Scientist: The target is a MarR-type helix-turn-helix protein, and the site is a mostly helical surface with adjoining loops. Our binder is a nanobody, numbered sequentially rather than by an antibody scheme.

Target: MLVKQQAVRPAGLTVAQYAALLVLNDHPGVSAAELARRCRVTPQTMTTILRNLEAADLIVRVPHEVHRNVLETRLTEAGRAAFEVADERASAVERRLADEFSAEERETLRALLARCSKVLTEQA

Starting nanobody: QVQLQESGGGLVQPGSSLRLSCAASGFNFEHGRMAWVRQAPGKGPEWVSSINSSGSDTWYATSVKGRFSISRDNPSKTLYLQMNSLRPEDSAVYYCAREIGLGLLLEFLYRGQGTQVTVSS

Backbone model:
Amino acid sequence: MLVKQQAVRPAGLTVAQYAALLVLNDHPGVSAAELARRCRVTPQTMTTILRNLEAADLIVRVPHEVHRNVLETRLTEAGRAAFEVADERASAVERRLADEFSAEERETLRALLARCSKVLTEQA
Amino acid sequence: QVQLQESGGGLVQPGSSLRLSCAASGFNFEHGRMAWVRQAPGKGPEWVSSINSSGSDTWYATSVKGRFSISRDNPSKTLYLQMNSLRPEDSAVYYCAREIGLGLLLEFLYRGQGTQVTVSS
Repeated sequence: MLVKQQAVRPAGLTVAQYAALLVLNDHPGVSAAELARRCRVTPQTMTTILRNLEAADLIVRVPHEVHRNVLETRLTEAGRAAFEVADERASAVERRLADEFSAEERETLRALLARCSKVLTEQA
Repeated sequence: QVQLQESGGGLVQPGSSLRLSCAASGFNFEHGRMAWVRQAPGKGPEWVSSINSSGSDTWYATSVKGRFSISRDNPSKTLYLQMNSLRPEDSAVYYCAREIGLGLLLEFLYRGQGTQVTVSS
């Protein structure tokens, strides 16, 4: 994840913000609850992400036409542009790794990186 | 809700060509970067090629560069892979996939059921 954070950072995005923008890019108009579910974060965490994205003018939230207590979330033009930059930089990393390593080597690397992440976050 | 359906595979001789197609639905295909991935029996998935949302930029694994050509038609929500000069090592199930930048080492948000390509004398 550290390499991914560096890949999206020049676009001004955290990994969590990038993930939310990715879901909105593919499924515009989803609710905050749906976003939280797809991004595998708590509703409270998603509320914070969306507040920051809205403050940065990367998304807009509008009331649902039928269920007025539900907000639909969509990308702005600026949000789509920021997402595209971050997404290309992150994907370029993926393509370099995919071309360098065999499928078996990639699976081993994925497992080792997951173990590293677990060790490092558990020491907090 | 999201569906990707590959077609166009078959049994061919070395040096032959095939064109694979992938019909997509259930997401904004025209805004999504797409990829072809292949998987031979008993092996993990191998990235083959990627194309950006507009089709203006394409990328290829070293093993297929110069032989394969990826393309897309956004109005019909269809992804293609033209495979020329096929070799026995190209034999695999080929998958159409929605490529994302969140995965480490070829995680795909969506992929289809695949189409079998077999290159054999």

Colleague: All the structures and binding outcomes here are computed, not measured.

Scientist: What do R33S and L106G do together? In CDR1, Arg33 forms a salt bridge with target Asp87 and a hydrogen bond with target Ser91. In CDR3, the Leu106 backbone bonds to target Glu94.

Colleague: The pair is predicted to be damaging. Ser33 only grazes target Asp87, and Gly106 has no stable contact. Losing the salt bridge may matter, but neither mutation is isolated.

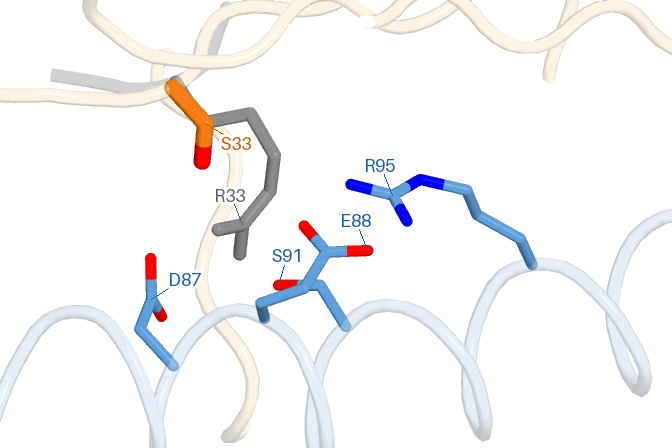
R33S near target Asp87, Glu88, Ser91 and Arg95, with the old side chain gray, the new one orange and target residues blue. In every panel, a dashed line is a polar contact in that particular model; the text follows the consensus of the predictions, so the two can differ.

Scientist: And F27T? Phe27 in CDR1 brushes target Asp26 and His27.

Colleague: It is predicted to be deleterious, and the variant has no reliable pose. Such light contacts don't explain that; perhaps the ring supports the loop's shape.

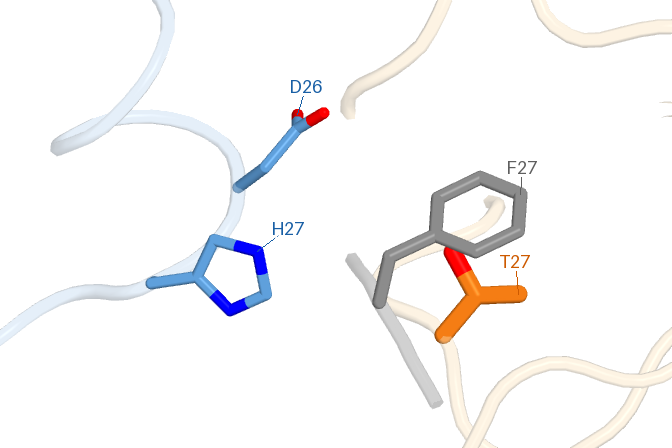
F27T beside target Asp26 and His27.

Scientist: Arg98 in CDR3 forms a salt bridge with target Asp26. What about R98S?

Colleague: That is predicted to be severely damaging. The nanobody cannot be placed with confidence, plausibly because serine has neither the charge nor the reach for that bridge.

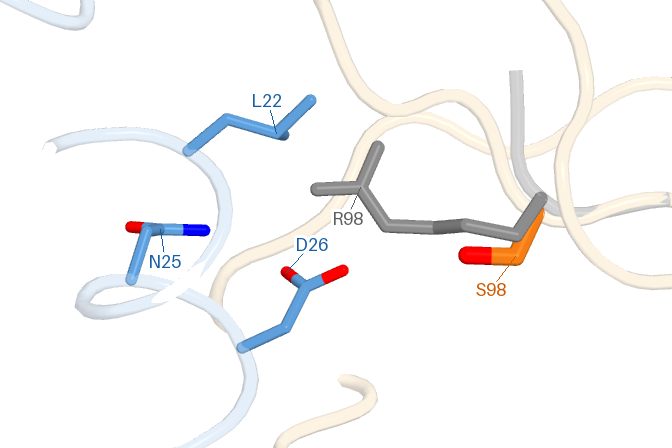
R98S laid onto the parent's pose, with target Leu22, Asn25 and Asp26.

Scientist: G32A changes a CDR1 glycine with no steady hold on the target. How does it fare?

Colleague: It is predicted to be advantageous, so this variant becomes the parent sequence. Ala32 lightly touches target Asp26, while binder Arg33 and Trp47 gain packing against target Glu88 and Asp99, respectively. The methyl group may steady the loop.

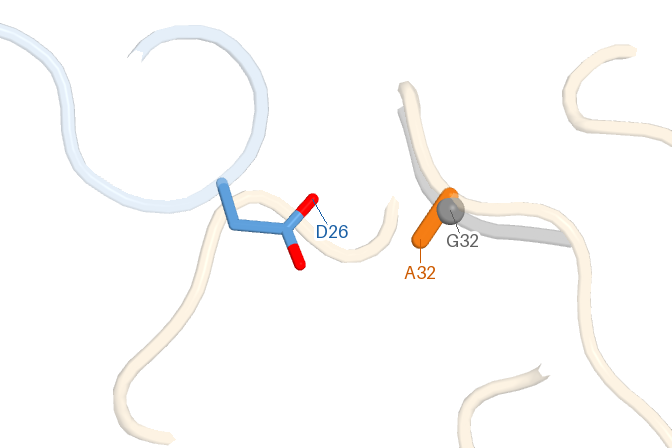
G32A beside target Asp26.

Scientist: What about H31F with R33T? His31 in CDR1 hydrogen-bonds to target Asn25 and Arg80, and Arg33 now pairs with target Asp87 and Glu88.

Colleague: Together they are predicted to be deleterious. Phe31 keeps the backbone bond to target Asn25 and still lies against target Arg80, but loses that hydrogen bond. Thr33 makes no salt bridges. Either polar loss could be responsible.

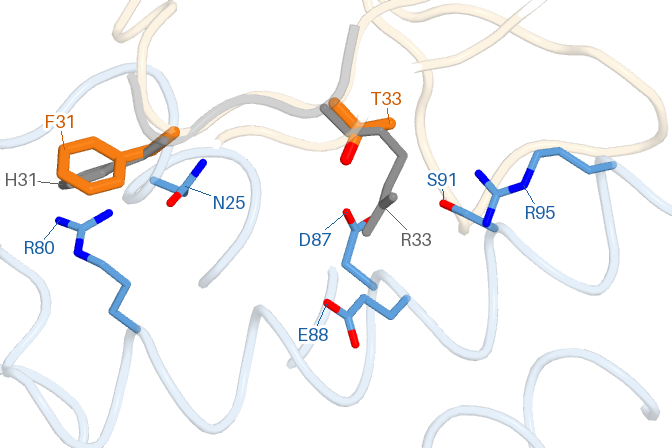
H31F and R33T with target Asn25, Arg80, Asp87 and Glu88.

Scientist: The backbone of Gly101 in CDR3 bonds to target Lys4 and Tyr18. What does G101E do?

Colleague: The prediction is strongly deleterious, with no dependable pose. A bulky, charged side chain may not fit there, or the loop may need glycine's flexibility.

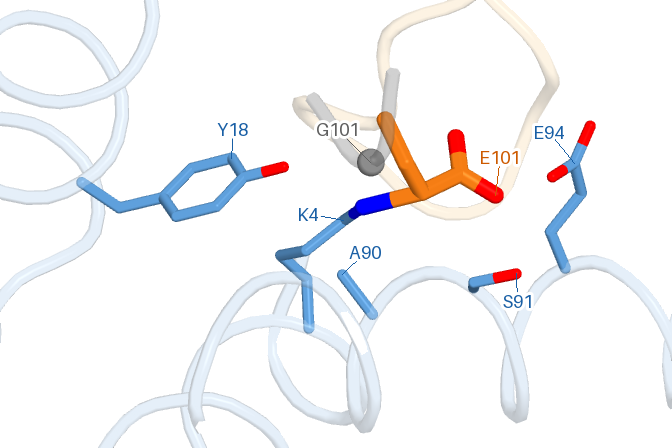
G101E among target Lys4, Tyr18, Ala90, Ser91 and Glu94.

Scientist: And F27Q with E107Y? Phe27 skims target Asp26 and His27, while Glu107 in CDR3 forms a salt bridge with target Arg110.

Colleague: This variant is predicted to be damaging. Tyr107 rests against target Arg110 without pairing charges, Gln27 has no lasting contact, and binder Asn28 loses its bonds to target Asn25 and Asp26. A disturbed CDR1 would fit F27T too, although the lost bridge may contribute.

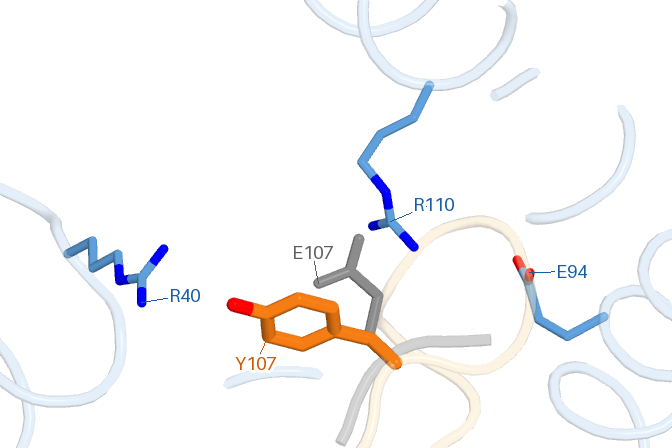
E107Y with target Arg40, Glu94 and Arg110.

Scientist: Suppose we combine N28H and R33L. Asn28 in CDR1 bonds to the backbone of target Asn25 and Asp26, and Arg33 pairs with target Asp87 and Glu88.

Colleague: That is predicted to be highly damaging, and no trustworthy pose emerges. Leucine cannot complement those acids, which is a possible cause, but this variant alone cannot separate the mutations.

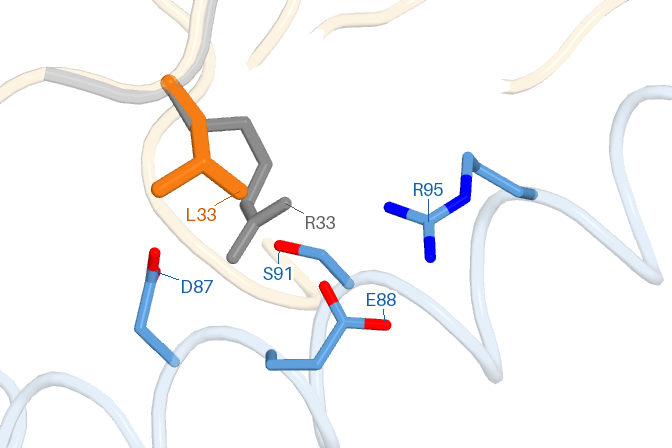
R33L laid onto the parent's pose, with target Asp87, Glu88, Ser91 and Arg95.

Scientist: R98K keeps the positive charge that pairs with target Asp26. What happens?

Colleague: It is predicted to be strongly deleterious, leaving the pose uncertain. Since serine and lysine both fare badly, the position seems to need arginine's reach or its flat hydrogen-bonding group, beyond charge alone.

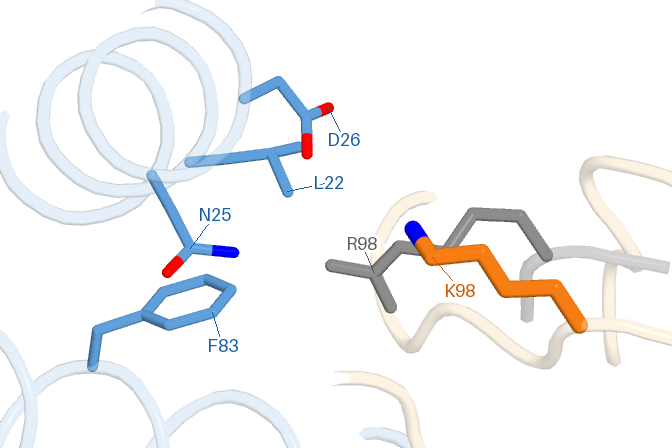
R98K with target Leu22, Asn25, Asp26 and Phe83.

Scientist: What about N28H alone, where asparagine bonds to target Asn25 and Asp26?

Colleague: It is predicted to be tolerated, and the parent sequence stays. His28 loses the bond to target Asn25, keeps the backbone bond to target Asp26 and leans on target Pro28. That points to R33L, alone or in combination, as the earlier problem.

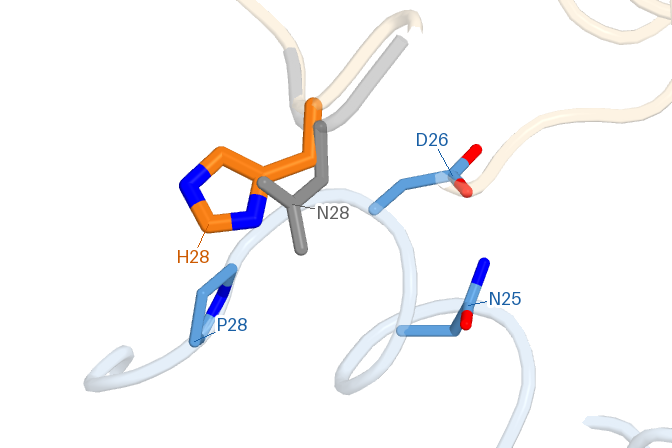
N28H with target Asn25, Asp26 and Pro28.

Scientist: How about A32G with S53N? Ala32 grazes target Asp26, and Ser53 in CDR2 just reaches target Glu84.

Colleague: The predicted effect is neutral, so neither is kept. Asn53 hydrogen-bonds to target Glu84, while Gly32 loses contact. The new bond might offset giving up alanine.

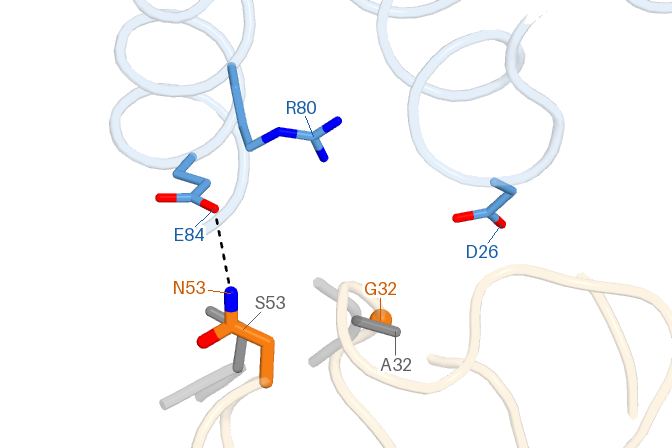
A32G and S53N with target Asp26, Arg80 and Glu84.

Scientist: Ile100 in CDR3 sits against target Leu22. What does I100S do?

Colleague: It is predicted to be beneficial and joins the parent sequence. Ser100 only brushes target Leu22 and Glu94, but binder Leu109 now meets that leucine. The smaller residue may let CDR3 settle differently, though some packing is lost elsewhere and the contacts give no clear explanation.

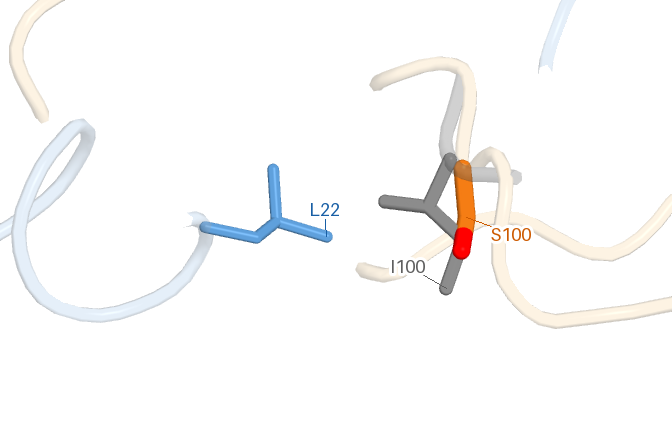
I100S beside target Leu22.

Scientist: And L106S with L109M, both in CDR3? Leu106 now lies against target Ala98 and Arg106, and Leu109 against target Leu22.

Colleague: The pair is predicted to be advantageous, and both are carried forward. Neither new residue holds a steady contact, but binder Glu99, Ser100 and Glu107 gain packing against target Arg95, Leu22 and Arg40, respectively. The loop may be rearranging favorably, despite losing backbone bonds to target Lys4.

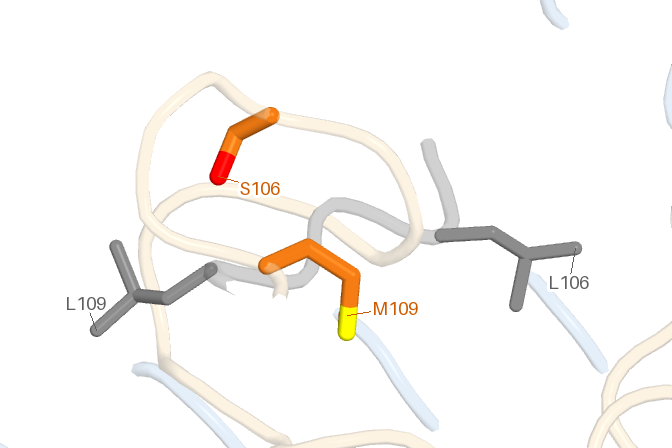
L106S and L109M, with the old binder laid onto the new pose.

Scientist: Phe108 in CDR3 nestles against target Val23, Arg38 and Cys39. What about F108Y?

Colleague: Tyrosine is predicted to be tolerated, but is not adopted. It has no persistent target contact, so the contacts don't explain the unchanged outcome.

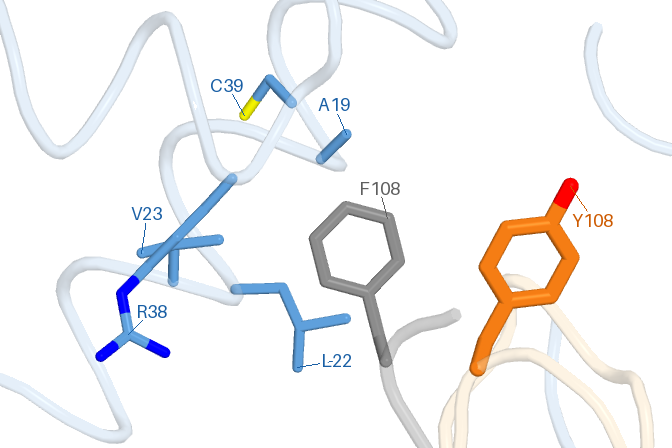
F108Y with target Ala19, Leu22, Val23, Arg38 and Cys39.

Scientist: Binder Met109 has no stable contact. What if M109L restores leucine?

Colleague: That is predicted to be neutral, so methionine stays. Leu109 makes no stable contact either, and the result suggests that L106S supplies the earlier pair's benefit.

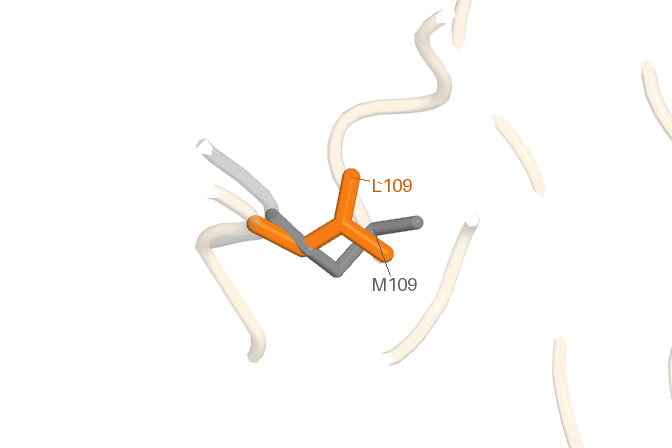
M109L, with no target residue close enough to be drawn.

Scientist: Which design is best overall?

Colleague: The one carrying G32A, I100S, L106S and L109M. It is predicted to be far better than the start, with moderate confidence in its modelled interface.

Its sequence is: QVQLQESGGGLVQPGSSLRLSCAASGFNFEHARMAWVRQAPGKGPEWVSSINSSGSDTWYATSVKGRFSISRDNPSKTLYLQMNSLRPEDSAVYYCARESGLGLLSEFMYRGQGTQVTVSS

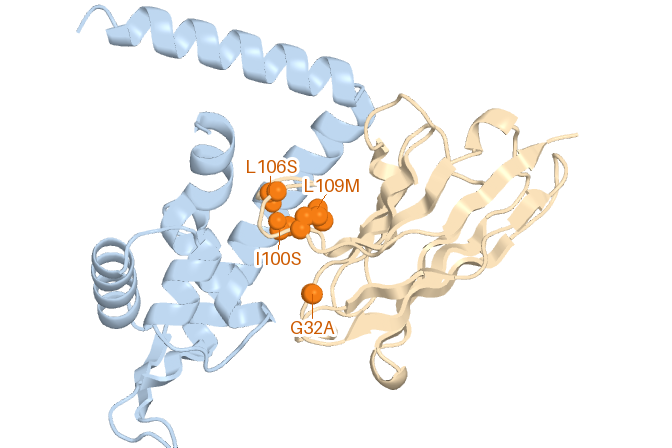
The final complex, with the target pale blue, the binder pale orange and side chains that differ from the start as orange spheres.

Scientist: So what does this target want from a binder?

Colleague: The predictions favor arginines facing its acids: binder Arg98 against target Asp26 and, on evidence from paired mutations only, binder Arg33 against target Asp87 and Glu88. They also favor glycine at binder position 101, bonding through its backbone to target Tyr18, and phenylalanine at 27.

Around these, binder Asn28 and His31 supply hydrogen bonds, and binder Leu102 covers target Tyr18, Ala19 and Leu22. Binder Trp47, Trp59 and Glu99 surround target Arg95, though no variant tests them or Leu102.

Small residues are favored elsewhere in the binder: alanine at 32, serine at 100 and probably serine at 106. Positions 28, 108 and 109 allow some latitude. The predictions argue against replacing Arg98, even with lysine, putting glutamate at 101, making 27 polar or removing the charge at 33.